Ranked variants of a minibinder against the Paenibacillus exosporium leader peptide

The target was the exosporium leader peptide from Paenibacillus, with this sequence: MVKTLDARTSQGSNGQNIVTPSFTNGVPQLFAQVGLQVNNPGMVIRTFFSGIVEVTADQLPVNGNLVIEVYRGLGSSQQLVYRAGTIVLDNPFFSPCVLSFSGSDYNVTPPVNGQLVYSVYAIFTYNPIYNVSNLRLGPESFNATVYSND

The starting binder was: SPEASIELHVKDIDGVPTDVVTIAARPGSSSREEALAAARAYEAELREDHARAGTALFGQRVEFRIVIE

A model of the two together, with the target as the first chain:
């Protein structure tokens, strides 16, 4: 039998405004974090998640790469469980650029203290000879739902 | 035992974008005092993690809130 154990949302922004501060080249920026309650799980714990990050290319002088990474756990116990990325073209006719993502984390070890934490980072990289600002446009949001099978 | 949830939402507080990390705890069959203790333990763990990853937020302000439900 499949049980829904918990569902949480983390929302950094919900549209239409420049998000400040912008990305620093190659530096991961935390934009979402949720902690899910895992009580009385069955044999197989799994999490489904989705999110969105939007950037503007209006002032981008060179193609860039936008990557998101989802980590399970906290501190030294963090484990990378999902990575997605896209090229961001330096052409204003293709701006803004939206990375909409969804994924899963399967057969999760029951968390200590029943709290399953996901931390989501965005990393934007471009040729470092340029100085680029005002890249983050929003929306930035993330949701996760944890299930178990018996 | 007490249940908890954690959510990070960015809110504009007095013109400053702030990472608001809310820890919502429900006592269930536990006392309110036990639920608060559990929430404070989660807060301490999150504060340590946010301090370790602080450069990823580019100096944005972080605020932790505990809500007992």
């Amino acid at each position: 039998m499949v049980k829904t154990l918990d569902a949480r949302t983390s929302q950094g922004s919900n549209g239409q405004n420049i998000v400040t501060p912008s990305f620093t080249n190659g530096v991961p920026q935390l934009f979402a974090q949720v902690g899910l309650q895992v009580n009385n799980p069955g044999m197989v714990i799994r999490t489904f998640f989705s999110g969105i990050v939007e950037v503007t290319a209006d002032q981008l002088p060179v193609n860039g790469n936008l990557v998101i990474e989802v980590y399970r756990g906290l501190g030294s116990s963090q484990q990378l469980v999902y990575r997605a990325g896209t090229i961001v073209l330096d052409n204003p006719f293709f701006s803004p650029c939206v990375l909409s993502f969804s994924g899963s984390d399967y057969n999760v070890t029951p968390p200590v203290n029943g709290q399953l934490v996901y931390s989501v980072y965005a990393i934007f990289t471009y040729n470092p000879i340029y100085n680029v600002s005002n890249l983050r446009l929003g929306p930035e949001s993330f949701n996760a739902t944890v299930y178990s099978n018996d | 035992s007490p249940e908890a949830s954690i959510e990070l939402h960015v809110k504009d507080i007095d013109g400053v974008p702030t990472d608001v990390v809310t820890i919502a705890a429900r006592p269930g069959s536990s006392s309110r005092e036990e639920a608060l203790a559990a929430a404070r333990a989660y807060e301490a763990e999150l504060r340590e993690d946010h301090a370790r990853a602080g450069t990823a937020l580019f100096g944005q302000r972080v605020e932790f809130r505990i809500v007992i439900e």

All structures and outcomes described here were predicted by computation and judged at the binding interface, not measured.

The first step changed the binder's serine 5 to isoleucine, isoleucine 6 to leucine and glutamate 7 to leucine. The variant ranked worse than the start, which remained the current lead. In the binder's first strand, Ser5 had hydrogen-bonded to target Arg8, Ile6 had paired its backbone with target Gly35, and Glu7 had bonded to the backbone of target Thr9. The variant could not be placed reliably. Losing polar side chains may have hurt, but no single substitution could be blamed.

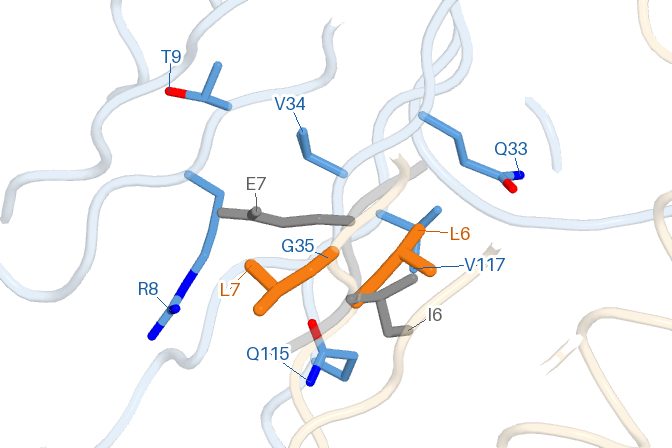
Isoleucine 6 to leucine and glutamate 7 to leucine, laid onto the earlier pose, with old side chains gray, new ones orange and target residues, including Arg8, Thr9 and Gly35, blue. The close-ups each come from a single predicted structure, whose polar contacts are dashed; the text follows the consensus of the predictions, so the two can differ.

The second step, leucine 46 to methionine, also ranked worse. From the binder's first helix, Leu46 had rested against target Leu74. The variant had no dependable pose, though a longer, more flexible side chain might suit that hydrophobic contact less well.

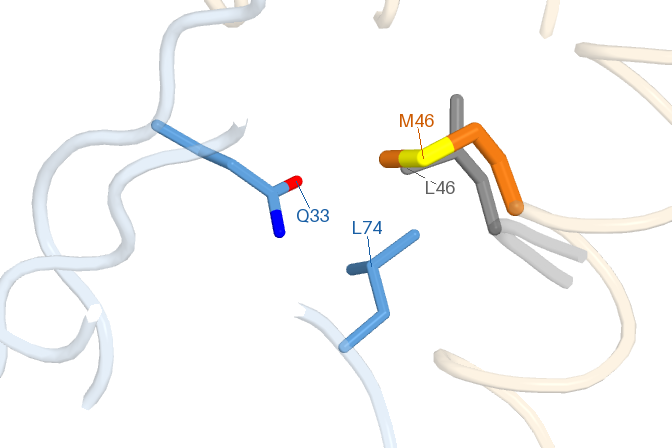
Leucine 46 to methionine, with target Gln33 and Leu74.

The third step combined histidine 50 to threonine, phenylalanine 58 to tryptophan and glutamine 60 to lysine, and the ranking worsened. On the binder's helix, His50 had hydrogen-bonded to target Gln33, a reach that threonine may be too short for. In the following loop, Phe58 and Gln60 had both lain against target Pro21. With the variant's placement uncertain, the cause stayed open.

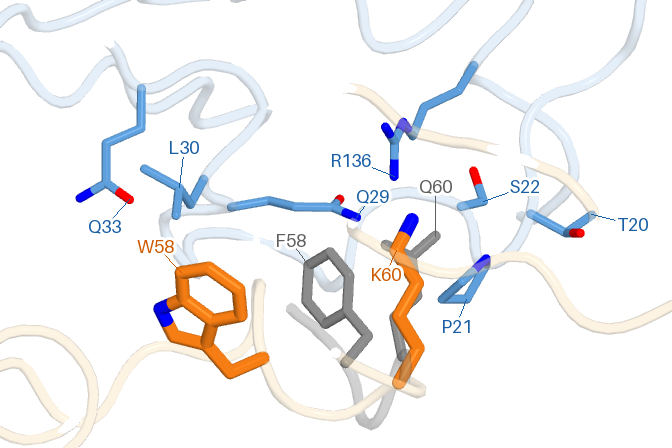
Phenylalanine 58 to tryptophan and glutamine 60 to lysine, overlaid on the earlier pose near target Pro21 and Gln29.

The fourth step changed valine 10 to threonine and phenylalanine 58 to proline. This pair ranked better and became the current lead. Like the valine, binder Thr10 paired its backbone with target Gln11 and sat against target Gly12. Binder Phe58 had contacted target Pro21 and Gln29, whereas the new proline only grazed Pro21, and binder Leu57 now settled against that residue. Proline restricts the backbone and may have helped position its neighbor, although neither substitution was tested alone.

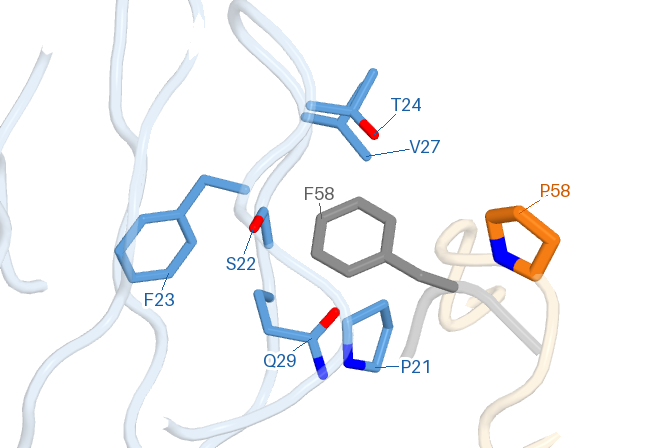
Phenylalanine 58 to proline, with target Pro21 and Gln29.

In the fifth step, glutamate 7 to aspartate ranked far worse than the new lead. Binder Glu7 had lain along target Arg8 and Thr9 and hydrogen-bonded to the latter's backbone. No reliable pose emerged for the variant. Because aspartate keeps the negative charge but is one methylene shorter, the result suggested that charge alone was insufficient and that reach mattered. Aspartate is also generally less suited to strands.

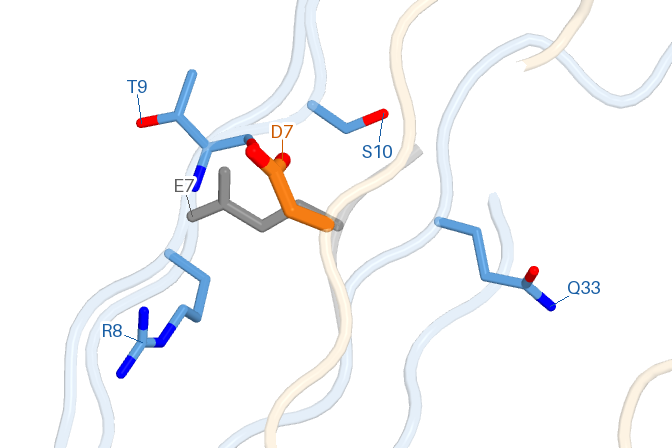
Glutamate 7 to aspartate, superimposed on the earlier pose beside target Arg8 and Thr9.

The sixth step made glutamate 7 to alanine, alanine 56 to leucine and leucine 57 to methionine substitutions, and it too ranked far worse. In the binder's loop, Ala56 had lacked a consistent partner, while Leu57 had touched target Pro21 and Gln29. The new contacts could not be trusted. Removing the glutamate's carboxylate was a plausible cause, given the previous step, but the loop changes may have contributed.

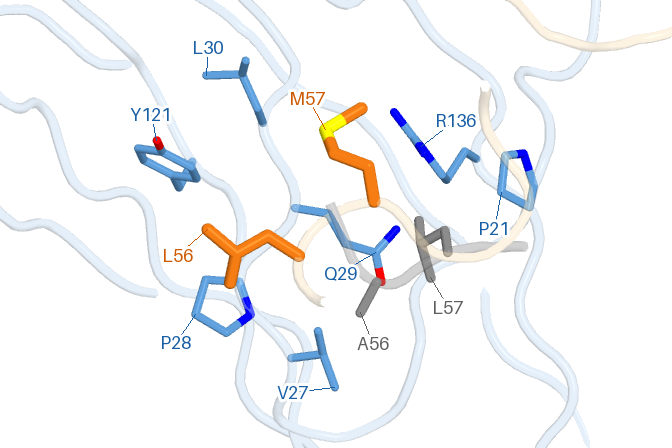
Alanine 56 to leucine and leucine 57 to methionine, near target Pro21, Gln29 and Tyr121.

The seventh step paired glutamate 7 to leucine with glutamate 45 to histidine. The ranking was far worse. Binder Glu45 had leaned on target Leu74, and the variant's pose was too uncertain to show what histidine did there. Leucine offers bulk but no side-chain hydrogen bond, so the outcome again fit a need for a long polar residue at position 7.

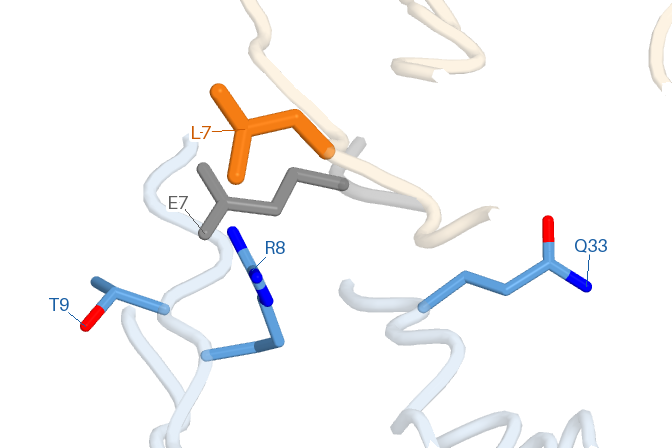
Glutamate 7 to leucine, laid onto the earlier pose with target Arg8, Thr9 and Gln33.

The eighth step, histidine 9 to aspartate with threonine 55 to aspartate, ranked far worse. Binder His9 had nestled along target Thr9, Ser10 and Gln11, hydrogen-bonding to the backbone there, while binder Thr55 had only brushed target Gln29. The histidine's richer contacts made its loss the likelier cause, though the variant gave no credible pose to check this against.

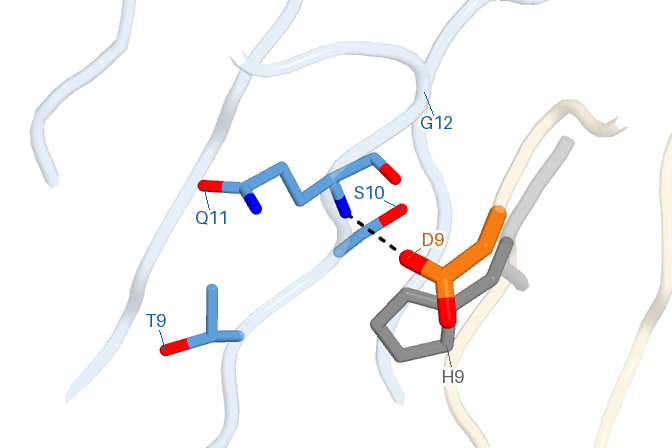
Histidine 9 to aspartate, beside target Thr9, Ser10 and Gln11.

The ninth step changed histidine 9 to threonine, threonine 10 to histidine and proline 58 to arginine. Together they ranked worse. They altered the stretch of binder strand that bonded to target Gln11 and removed the loop proline near target Pro21. The modelled arrangement was unreliable, so contacts could not separate these effects.

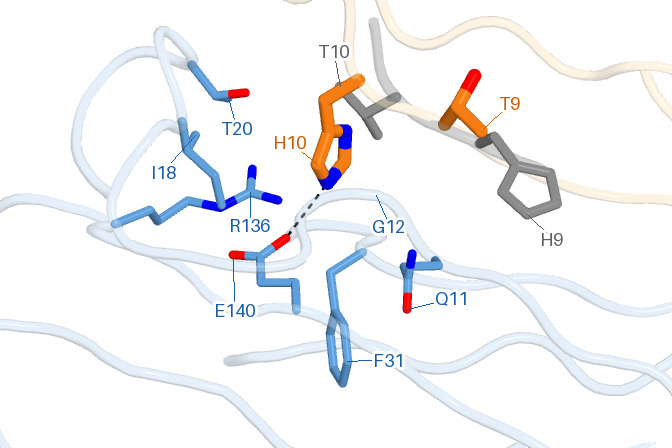
Histidine 9 to threonine and threonine 10 to histidine, with target Gln11 and Gly12.

The tenth step changed glutamate 3 to aspartate, alanine 4 to valine and alanine 53 to arginine. The result ranked far better, and all three were carried forward. Binder Asp3 kept the contact with target Gln37 and the hydrogen bond to target Asn39. Binder Val4 kept a backbone bond to target Gln37 but lacked the one to Gln115. On the helix, Ala53 had simply touched target Tyr121, whereas Arg53 also hydrogen-bonded to it and to target Gln78. Arginine's long reach and polar tip offered a reasonable explanation, but valine's preference for strands or the shorter acid could also have helped.

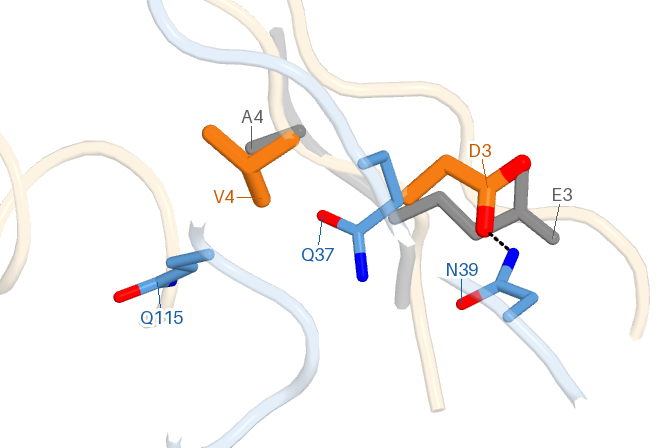
Glutamate 3 to aspartate and alanine 4 to valine, with target Gln37, Asn39 and Gln115.

The eleventh step introduced valine 4 to asparagine, histidine 9 to threonine and leucine 57 to tryptophan. Against the new lead, it ranked far worse. Binder Trp57 left target Pro21 but reached Phe23, Gln29, Arg136 and the backbone of Leu30, and binder Asn4 regained the backbone bond to target Gln115. Meanwhile, the threonine at position 9 only skimmed target Gln11, binder Thr10 lost its backbone pairing there, and binder Asp3 lost its partners, although binder Pro2 picked up target Asn39. New loop contacts apparently could not offset a loosened strand.

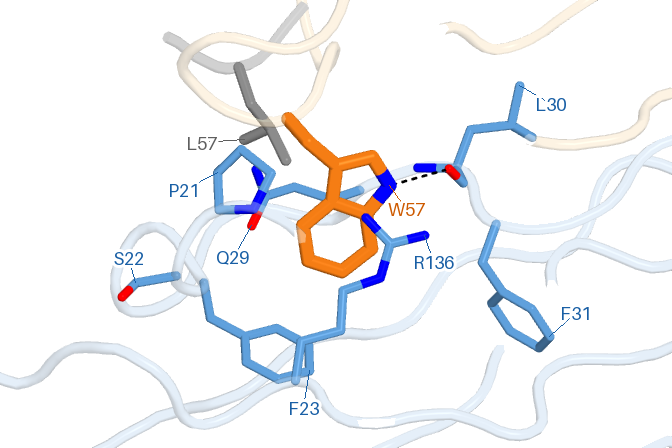
Leucine 57 to tryptophan, among target Pro21, Phe23, Gln29, Leu30 and Arg136.

Serine 5 to aspartate, leucine 8 to valine and threonine 10 to glutamine made up the twelfth step, which ranked far worse. Binder Leu8 had bridged target Gln11 and Gln33 through backbone hydrogen bonds, while lying against target Leu30 and Gln33. An aspartate near target Arg8 might have seemed attractive, but the combination yielded no trustworthy pose, leaving the drop unexplained.

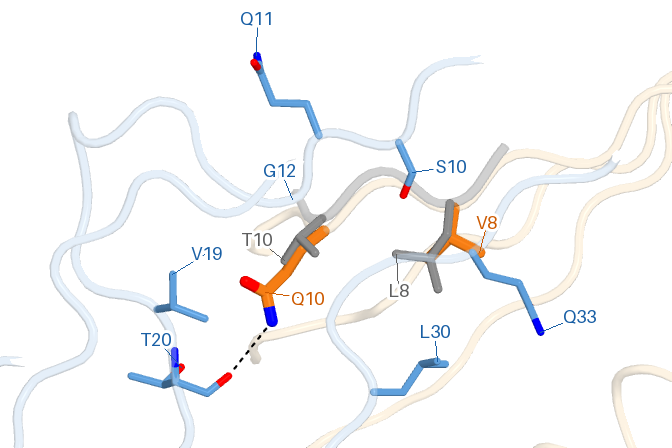
Leucine 8 to valine and threonine 10 to glutamine, near target Gln11, Leu30 and Gln33.

The thirteenth step, isoleucine 6 to phenylalanine, ranked better and became the current lead. Binder Phe6 preserved the backbone pairing with target Gly35 and the packing along Gln33, Val34 and Gly35, and it extended to target Val117. Binder Asp49 also gained a hydrogen bond to target Gln33. Glycine has no side chain, so it probably left room on the target's sheet that a broad ring filled more completely.

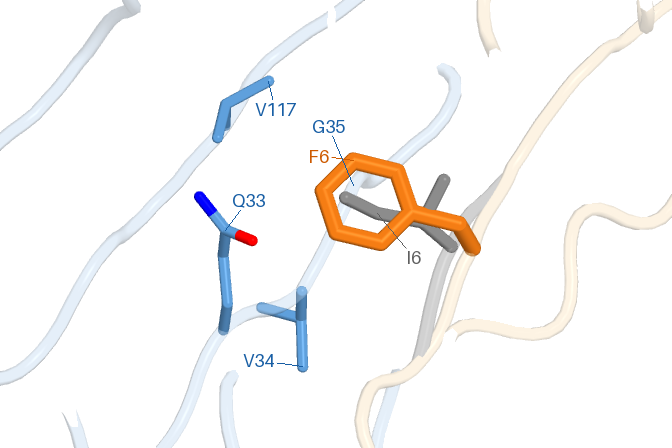
Isoleucine 6 to phenylalanine, with target Gln33, Val34, Gly35 and Val117.

The fourteenth step changed aspartate 3 to asparagine and arginine 52 to asparagine. The ranking was essentially unchanged, and the current lead was kept. Binder Asn3 still touched target Gln37 but dropped the hydrogen bond to Asn39, and position 52 lost a glancing contact with target Gly75. Neither interaction appeared to matter much, unless opposing effects cancelled.

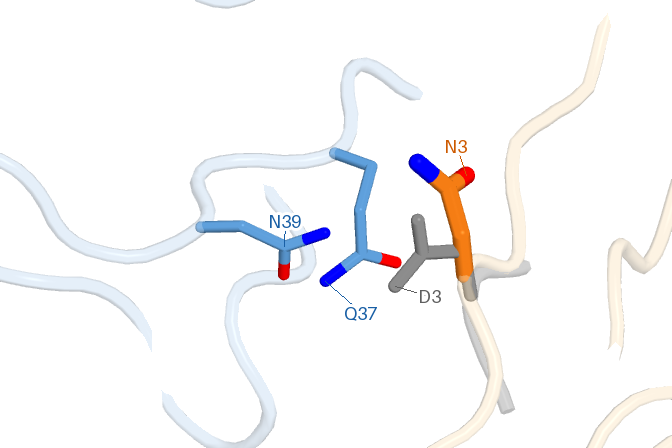
Aspartate 3 to asparagine, beside target Gln37 and Asn39.

The fifteenth step combined aspartate 3 to serine, phenylalanine 6 to histidine and leucine 8 to lysine, and ranked worse. Binder Ser3 lost the bond to target Asn39. Binder His6 and Lys8 retained their predecessors' contacts, and the histidine added hydrogen bonds to target Gln33 and Gly35. However, binder His50 lost its bond to target Gln33, and binder Glu45 came away from target Leu74. Polar groups pay a price for leaving water, which may have outweighed the added bonds.

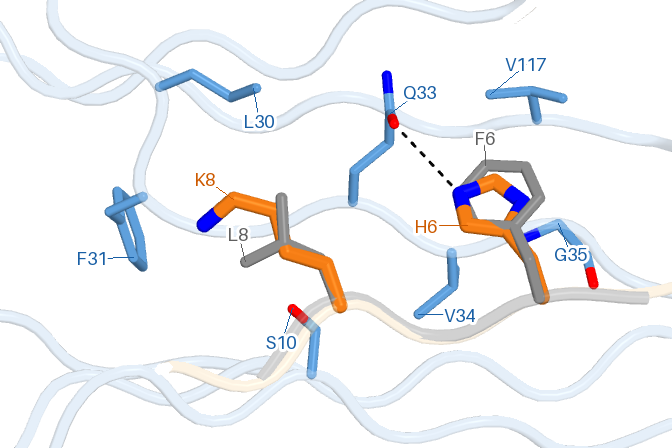
Phenylalanine 6 to histidine and leucine 8 to lysine, with target Gln33, Gly35 and Val117.

The sixteenth step changed phenylalanine 6 to isoleucine and histidine 9 to aspartate. It ranked worse than the current lead. Binder Ile6 no longer reached target Gln33 or Val117, and binder Asp49 lost its bond to Gln33. Binder Asp9 bonded to the backbone of target Gln11 but lacked the histidine's packing and its bond to target Thr9. This agreed with the earlier preference for phenylalanine, though both substitutions may have cost something.

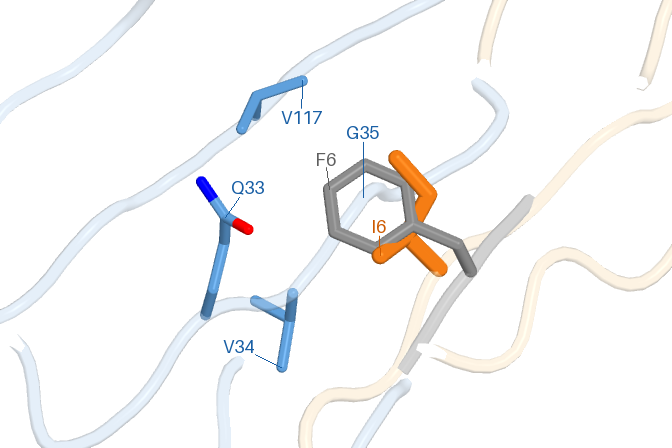
Phenylalanine 6 to isoleucine, with target Gln33, Val34, Gly35 and Val117.

The best design overall came from the thirteenth step. It ranked far better than the start, and its interface was predicted with confidence. It carried glutamate 3 to aspartate, alanine 4 to valine, isoleucine 6 to phenylalanine, valine 10 to threonine, alanine 53 to arginine and phenylalanine 58 to proline.

Its sequence was: SPDVSFELHTKDIDGVPTDVVTIAARPGSSSREEALAAARAYEAELREDHARRGTALPGQRVEFRIVIE

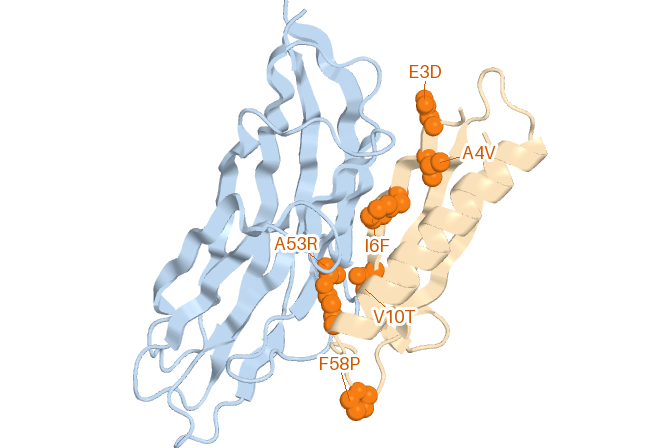
The whole final complex, with the target pale blue, the binder pale orange and side chains that differ from the start as orange spheres.

The predictions favored a binder whose first strand, positions 3 to 10, ran along the target and paired its backbone with target Gln11, Gln33 and Gly35. Single substitutions supported phenylalanine over isoleucine at position 6, covering target Gly35 and Val117, and glutamate over aspartate at position 7, beside target Arg8 and Thr9. Serine at 5, leucine at 8 and histidine at 9 also looked worth keeping, although they were only replaced in combinations. Position 3 seemed more tolerant.

On the helix, the predictions favored leucine over methionine at 46, against target Leu74. The best design also offered polar side chains at 49 and 50 to target Gln33 and an arginine at 53 to target Tyr121, while its loop set Leu57, followed by a proline, against target Pro21. The rankings argued against shortening or removing the acid at 7 and, less directly, against small residues at 9, polar residues at 6 and 8, and extra loop contacts gained at the expense of strand pairing.